# Design review: a nanobody against an IS200-like transposase domain

The starting design was a nanobody modelled against a transposase IS200-like domain-containing protein from Chloroflexota.

Target sequence: MARRNISFLPNQYYHVYNRGANRADIFRNDKDYVFLLKQVKEHLEEYAITVIAYCLMSNHYHFLLRQNAEAKINDFMQKVFFIYSSSFNTIHNRSGTLFEGPFRAIWVDKTEYALHVCRYIHRNPLEAKMVIRPEQWHYSNYQEFIGMRNGTLVDRDFVNQHFASPKAYEDFVMNYVPPEKTQKVLRHYLFLD

Starting nanobody: EVQLVESGGGLVQAGGSLRLSCAASGFLISDYAIDWYRQAPGKQRVVVASILSDGETLHSNSVKGRFTISRDNAKNTVYLQMNSLKPEDTAVYYCAAIRRRRYGIAKTYWGQGTQVTVSS

In silico complex, binder last:
């Protein structure tokens, strides 16, 4: 029987992901993205969660979250996404399940892997061919990592501790190529198995 | 006041050309990265081309070789020359201006958009 011992440890990182049912869009316009981000921001303190990195794509999302105290990631995700799904259905005159199933989560057990998860999350809009530079996608916190936006859905101490400058992070996202061995290890943490 | 105004859209047959303009007032376009986005009906906005403050240009793979972004600093205007147009290029085209962090916290300015319709 699998235990969630990691859910009781402070300062643990989790990569969380979900996708729309039948790969349908979970965000139809800018107001939908903004509403979700508002709900995330409003519930972080209650559940002792810190957002490290995020990207909201039209039909899926990625977060890298840190638990700061008790393990409440499941409760946080359930609260935020219940509110979001209910609002989405009301606003868009639909019923039924918005998401494919329960959100997926992977414990990111080393900080070095958390840095690569940040890079992957921020590159999502490039890989989806929505943009040609990551800062052109407004529904990630890449702009906070490189100092272009003054939002609060970021841990600036994490960013400053691990990257010498905004330019260093930009280079890491745009130009770094992980060694093949590192890429194979990273597939587990990126939901690419 | 800061303003971006797109013009030059319209109806064109496949294989034809259009030139979009993005005229800026209230700021110098040479201080900003200027992007062309497009949004097809029922789809998300995507970037098709960018010109950076230093003049470097970038184009998405879907338009590379067909679209060319350019800038006229004297007219404070950015252009998108669209050649070899295809029905899938049908969209509302928006220009946007963003300033890099070196000059303070970035703010994105948007135009109102111009419709391009490519008939088959």
């Amino acid at each position: 029987m699998a235990r969630r011992n990691i859910s009781f440890l402070p300062n643990q990182y989790y990569h969380v992901y979900n996708r729309g049912a039948n790969r349908a869009d979970i965000f139809r316009n800018d107001k939908d993205y903004v509403f979700l981000l508002k709900q995330v921001k409003e519930h972080l303190e209650e559940y002792a969660i810190t957002v490290i990195a995020y990207c909201l794509m039209s039909n899926h999302y990625h977060f890298l979250l840190r638990q700061n105290a008790e393990a409440k990631i499941n409760d946080f995700m359930q609260k935020v996404f219940f509110i979001y799904s209910s609002s989405f259905n009301t606003i868009h005159n639909r019923s039924g399940t918005l998401f494919e199933g329960p959100f997926r989560a992977i414990w990111v057990d080393k900080t070095e892997y958390a840095l690569h998860v940040c890079r992957y999350i921020h590159r999502n809009p490039l890989e989806a061919k929505m943009v040609i530079r990551p800062e052109q996608w407004h529904y990630s916190n890449y702009q906070e990592f490189i100092g272009m936006r003054n939002g609060t859905l970021v841990d600036r101490d994490f960013v400053n501790q691990h990257f010498a400058s905004p330019k260093a992070y930009e280079d890491f996202v745009m130009n770094y190529v992980p060694p093949e061995k590192t890429q194979k290890v990273l597939r587990h943490y990126l939901f690419l198995d | 006041e800061v303003q971006l105004v797109e013009s030059g859209g319209g109806l064109v047959q496949a294989g034809g050309s259009l030139r979009l303009s993005c005229a800026a007032s209230g700021f110098l376009i040479s201080d900003y990265a200027i992007d062309w986005y497009r949004q097809a009906p029922g789809k998300q906005r995507v970037v098709v081309a960018s010109i950076l403050s230093d003049g470097e240009t970038l184009h998405s793979n879907s338009v590379k070789g067909r679209f060319t972004i350019s800038r006229d600093n004297a007219k404070n205007t950015v252009y998108l020359q669209m050649n070899s147009l295809k029905p899938e290029d049908t969209a509302v085209y928006y220009c946007a201006a963003i300033r890099r962090r070196r000059y303070g916290i970035a703010k994105t300015y948007w135009g109102q958009g111009t419709q391009v319709t490519v008939s088959s």

Numbering is sequential along each chain and follows no antibody scheme. The nanobody engaged through its framework as well as its CDR loops. Its D35, Y37 and S50 hydrogen-bonded to the helical target residue Q136, while V46, V47 and L58 lay along the target loop from M130 to R133. In CDR3, R100 formed salt bridges with target E135 and E170, and I98, I105 and A106 rested on the target loop carrying M148 and N150.

All structures and outcomes here were computed rather than measured. Each design was made from the best design so far and compared with it, and mutations were kept only where stated.

## S50I

S50I replaced the CDR2 serine that hydrogen-bonded to target Q136. It was predicted to weaken binding greatly, and the nanobody could no longer be placed reliably. Isoleucine has no hydroxyl to offer, and its branched side chain probably crowded this polar site.

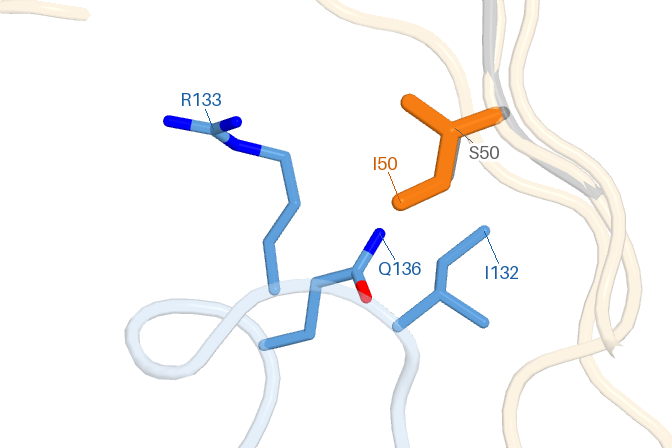
S50I overlaid on the earlier pose, with the old side chain gray, the new one orange and target I132, R133 and Q136 blue. In every panel, a dashed line is a polar contact in that particular model; a bond that most other predictions lack is treated as absent in the text.

## H59L and A106V

H59 in CDR2 only grazed target I132, while A106 in CDR3 lay against target M148 and shared a backbone hydrogen bond with it. With H59L and A106V, predicted binding was essentially unchanged. Those contacts persisted, and binder W110 came against target H138. A bond between backbones can plausibly tolerate a modestly larger side chain.

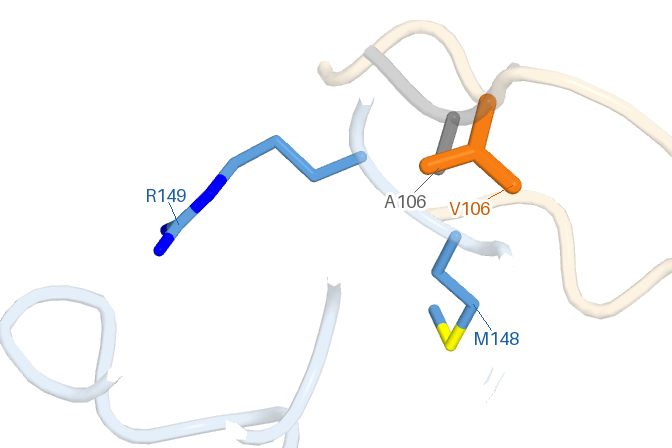
A106V beside target M148 and R149.

## R101W

R101W put tryptophan at a CDR3 position that had only brushed target G147. The mutation was expected to hurt badly, and no dependable pose emerged. The arginine's slight contact did not explain this, though a bulky ring may have disturbed the loop's shape.

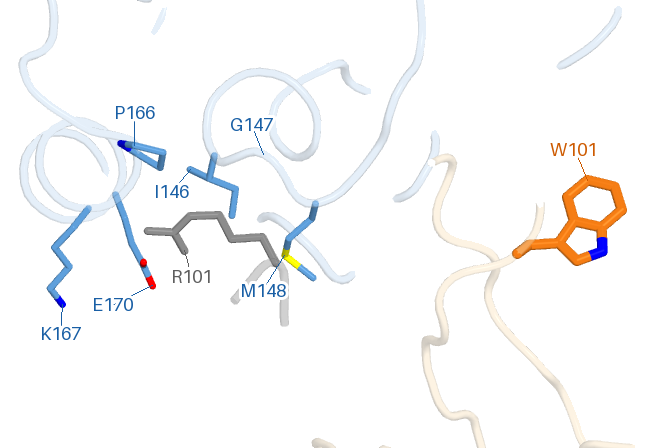
R101W overlaid on the earlier pose, near target I146, G147, M148, P166, K167 and E170.

## I105Y

I105Y enlarged the CDR3 residue resting on target N150. It was predicted to be harmless but brought no clear gain. Tyrosine kept that contact and also reached target R149, suggesting that this position had room to spare.

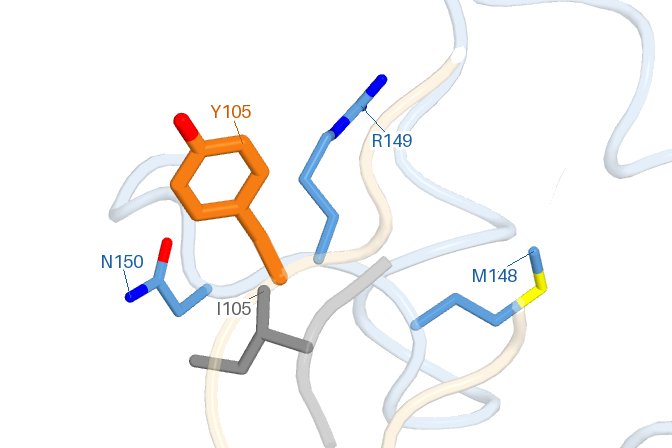
I105Y beside target M148, R149 and N150.

## R100N

R100N removed the CDR3 arginine that paired with target E135 and E170, close to the like charge of target R133. Predicted binding was reduced, and the pose became uncertain. Short, neutral asparagine cannot form salt bridges, a loss that probably outweighed any relief from repulsion.

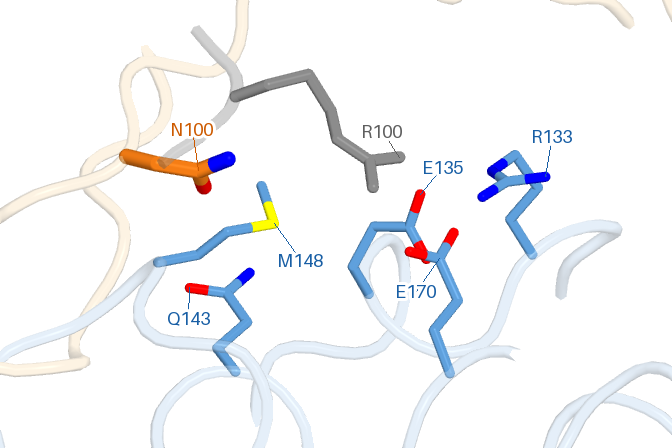
R100N overlaid on the earlier pose, near target R133, E135, M148 and E170.

## G104Q

G104Q added a side chain to a CDR3 glycine that had no consistent target contact. It was predicted to strengthen binding greatly and was carried forward. The backbone of Q104 hydrogen-bonded to that of target G147, and binder Y103 settled against target I146, P166 and K167, while binder T108 eased away from target H138. Replacing flexible glycine may have favored a loop shape that presented the neighboring tyrosine to the target.

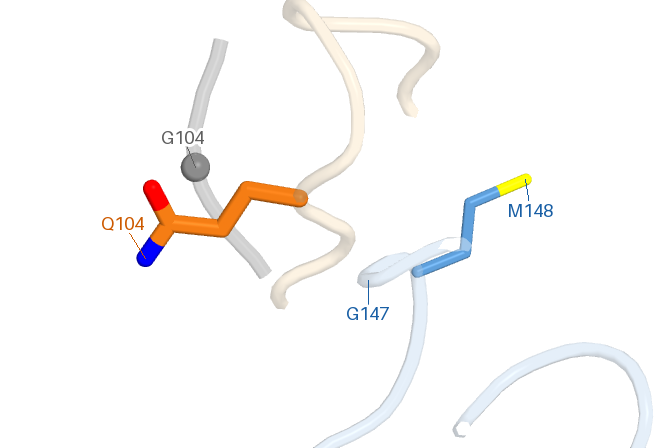
G104Q beside target G147 and M148.

## D35K and L58I

D35K reversed the charge of a CDR1 residue hydrogen-bonded to target Q136, and L58I reshaped a CDR2 residue lying against target I132 and R133. Together they were predicted to be very harmful, leaving no reliable pose. Lysine cannot accept a hydrogen bond as aspartate does, which is a plausible cause, but L58I may have contributed.

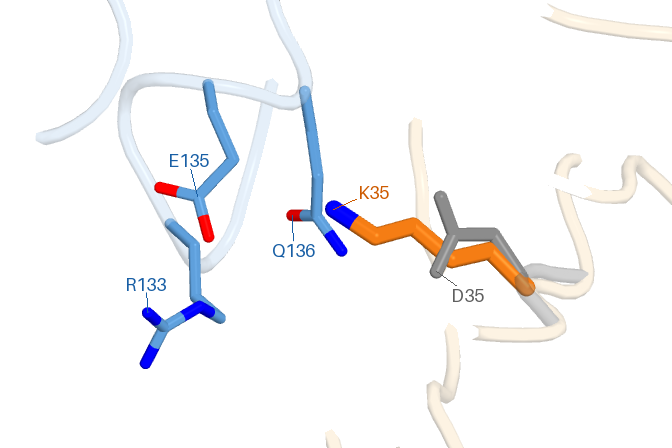
D35K overlaid on the earlier pose, near target R133, E135 and Q136.

## S50G and Y103F

S50G removed the side chain bonded to target Q136, while Y103F took the hydroxyl off the ring lying against target I146, P166 and K167. Predicted binding fell sharply, and the complex could not be modelled with confidence. Loss of the serine's bond would fit the S50I result, although the tyrosine hydroxyl may also have mattered.

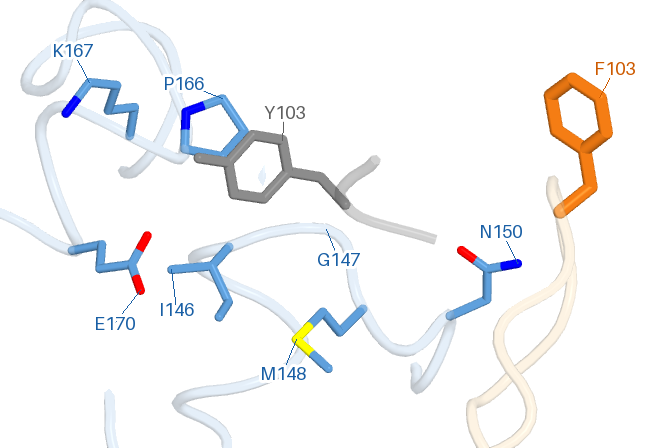
Y103F overlaid on the earlier pose, near target I146, P166, K167 and E170.

## Y103Q

Y103Q exchanged the ring on target I146, P166 and K167 for a flexible amide. This was predicted to weaken binding substantially. Glutamine found no lasting contact, and binder I105 left target R149. New hydrogen bonds from binder Q44 to target D25 and from binder T108 to target H138 did not compensate. The patch probably needed the ring's broad nonpolar face.

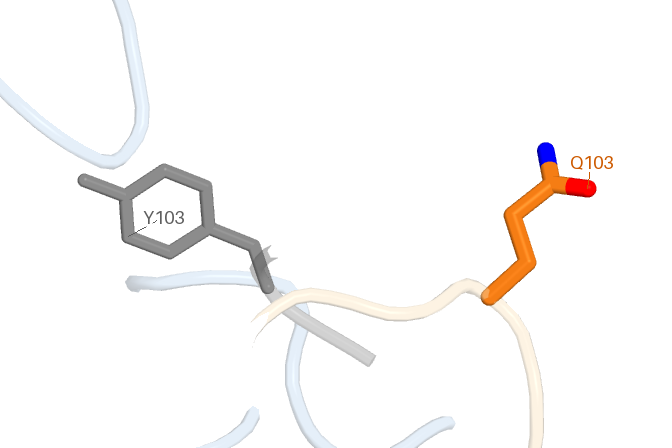
Y103Q with the old binder overlaid on the new pose and no target residue close enough to draw.

## D35E and Y103D

D35E lengthened the side chain bonded to target Q136, and Y103D put an acid in place of the ring on target I146, P166 and K167. The pair was expected to hurt severely, and no trustworthy pose was found. Aspartate is a poor substitute for aromatic packing, and glutamate may have been too long for its site, but their effects could not be separated.

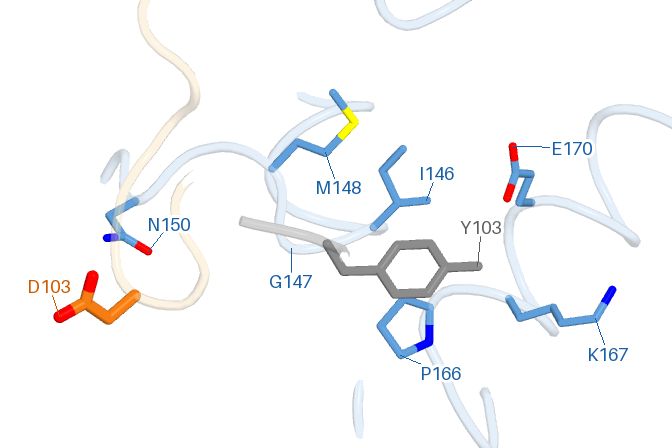
Y103D overlaid on the earlier pose, near target I146, P166, K167 and E170.

## T57Q and R102N

T57Q in CDR2 and R102N in CDR3 changed residues with no persistent target contact. Predicted binding was much improved, and both joined G104Q in the best design so far. Neither new residue engaged the target steadily, so the contacts did not explain the gain. An indirect effect of either mutation, through loop shape or charge, was possible.

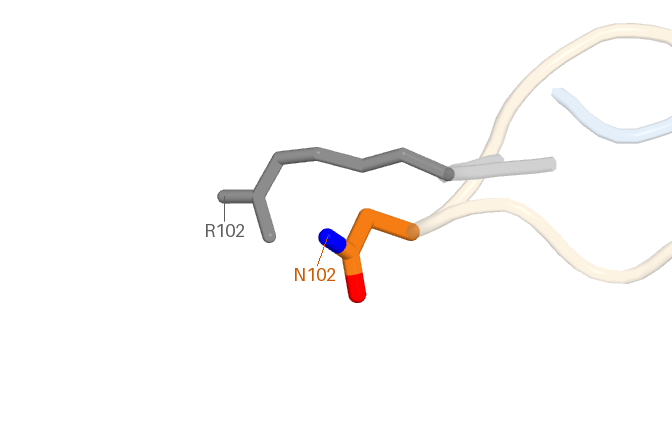
R102N, with no target residue close enough to draw.

## A33D and T108E

A33 in CDR1 had no regular partner on the target, and T108 in CDR3 only skimmed target H138. A33D and T108E together were predicted to be helpful, and both were kept. D33 still made no stable contact, whereas E108 lay against H138 and hydrogen-bonded to it. Glutamate's longer reach probably suited the histidine, though this design alone could not assign the credit.

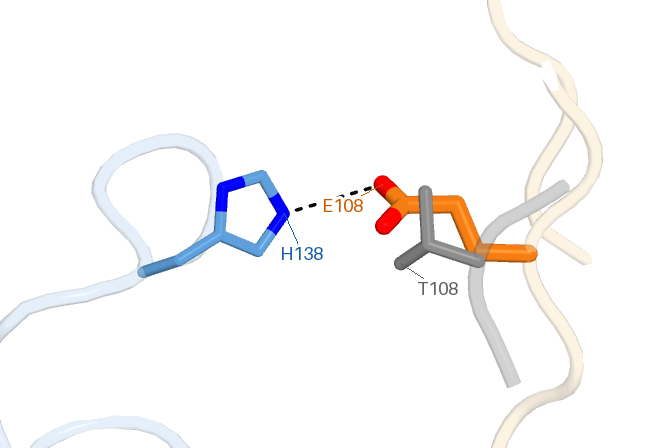
T108E beside target H138.

## D35S and S50R

D35S and S50R both altered side chains hydrogen-bonded to target Q136. Predicted binding was greatly reduced, and the nanobody's placement became unreliable. Serine may have been too short at position 35, arginine too large at position 50, or both.

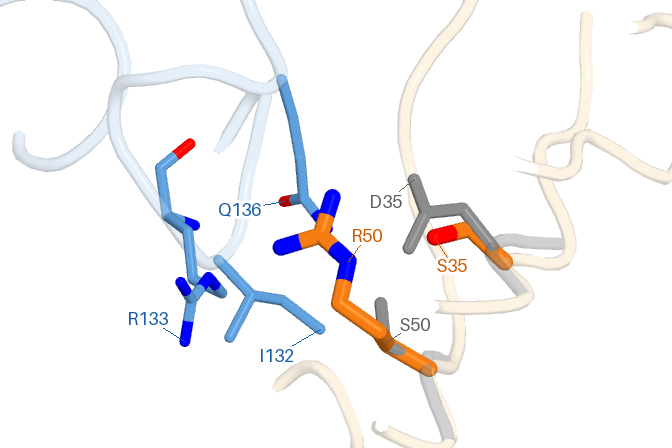
S50R and D35S overlaid on the earlier pose, near target I132, R133 and Q136.

## Y103G

Y103G removed a side chain that by now lay against target I146, P166, K167 and E170 and hydrogen-bonded to E170. It was predicted to be very harmful. Glycine merely brushed target G147 and M148, and the backbone bond of binder I105 moved from G147 to M148, while binder Q104 bonded to target N150. The tyrosine appeared both to supply packing and to hold CDR3 in register.

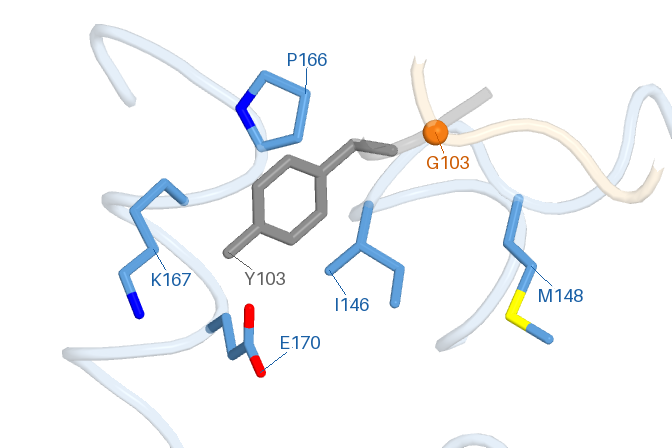
Y103G beside target I146, M148, P166, K167 and E170.

## E108S

E108S shortened the side chain that touched and hydrogen-bonded to target H138. It was predicted to weaken binding markedly. Serine lost the histidine, and added contact between binder A106 and target M148 did not make up for it. Like threonine, serine was probably a poorer partner than a long, charged hydrogen-bond acceptor.

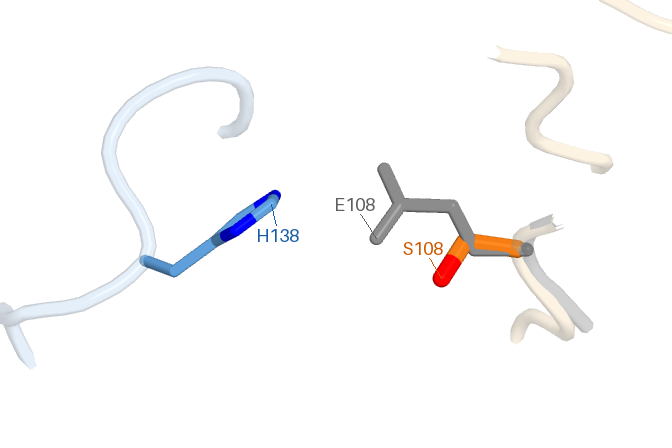
E108S beside target H138.

## Q104R and A106Y

Q104 now only grazed target G147 and M148, while A106 kept its backbone bond with M148. Q104R and A106Y together were expected to hurt considerably. R104 made only slight contact with G147, and Y106 lost the backbone bond, merely skimming target H138, Q143 and M148. Binder I105 also lost its bond to G147 and its contact with target R149. The large tyrosine may have pushed the backbones apart, but the arginine could not be ruled out.

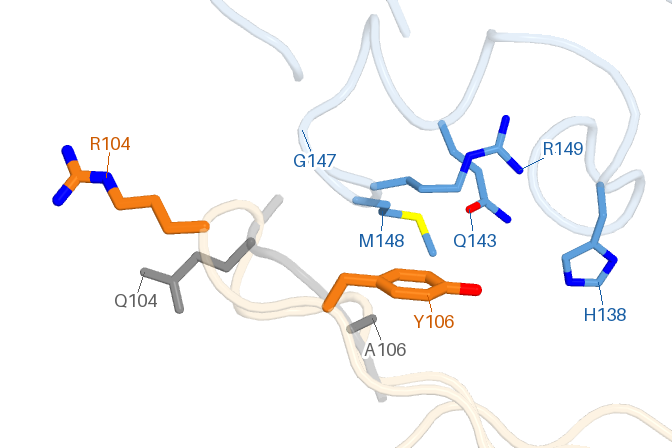
A106Y and Q104R beside target H138, Q143, G147, M148 and R149.

## D35P and Y103T

D35P replaced the aspartate bonded to target Q136, and Y103T replaced the ring on target I146, P166, K167 and E170. Predicted binding dropped steeply. Proline kept only a glancing contact with Q136, and T103 left the patch, making a backbone hydrogen bond to target N150. Binder D33 also came near the like charge of target E135. Losing either original side chain could have caused the decline.

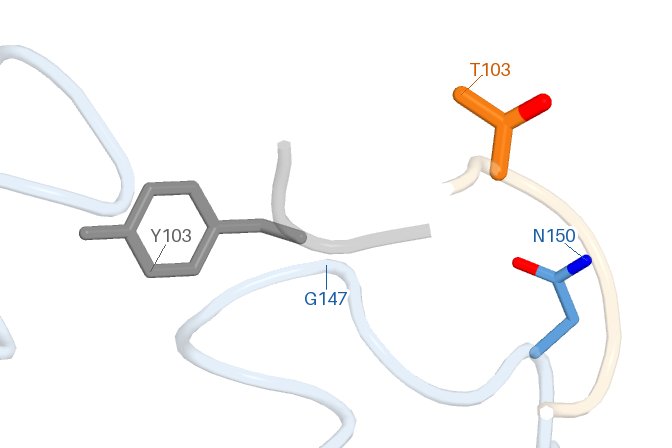
Y103T with the old binder overlaid on the new pose, near target G147 and N150.

## I105V

I105V trimmed a residue that rested on target R149 and N150 and shared a backbone bond with target G147. Predicted binding was about the same. Valine retained these contacts and also touched target M148, while binder R100 lost packing against target E135 and M148. As with I105Y, side-chain size seemed to matter little here.

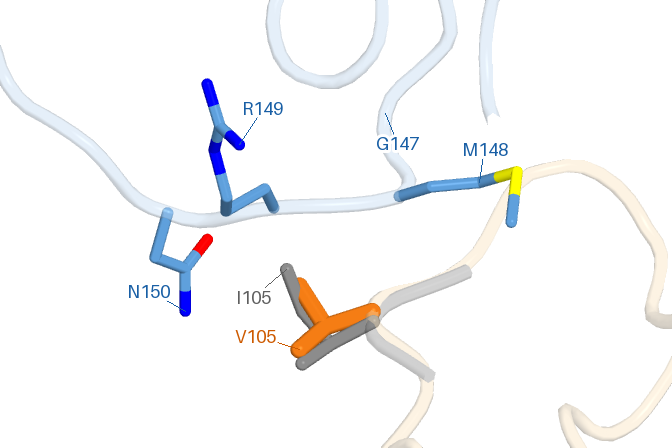
I105V beside target G147, M148, R149 and N150.

## What the predictions favored

The best design overall carried A33D, T57Q, R102N, G104Q and T108E. Its interface was modelled with confidence, and its predicted binding was far better than that of the start.

Final nanobody: EVQLVESGGGLVQAGGSLRLSCAASGFLISDYDIDWYRQAPGKQRVVVASILSDGEQLHSNSVKGRFTISRDNAKNTVYLQMNSLKPEDTAVYYCAAIRRRNYQIAKEYWGQGTQVTVSS

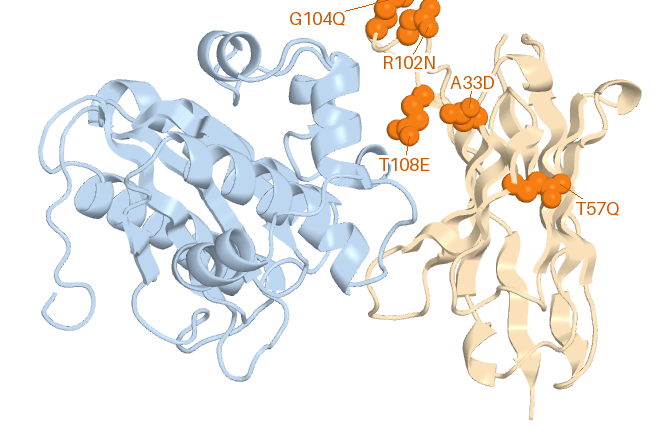
The whole final complex, with the target pale blue, the binder pale orange and side chains that differ from the start as orange spheres.

The predictions favored short polar side chains, binder D35 and S50, facing target Q136. Every design that altered either fared much worse, although D35 was never changed alone. Binder Y37 and the framework stretch from Q44 to V47 also held the target, including a backbone bond from V47 to target M130, but were never varied.

In CDR3, the predictions favored tyrosine at 103 for the target patch of I146, P166, K167 and E170, arginine at 100 for target E135, and glutamate at 108 for target H138. They also favored glutamine over glycine at 104, and a loop that let the backbones of binder 105 and 106 pair with target G147 and M148. Q57 and N102 were favored as a pair, for reasons the contacts did not reveal.

Position 105 accepted valine or tyrosine, and 106 accepted valine alongside H59L. The predictions argued against small or nonaromatic polar replacements at 103, short neutral residues at 100 or 108, bulk at 50, tryptophan at 101, and tyrosine at 106 combined with arginine at 104.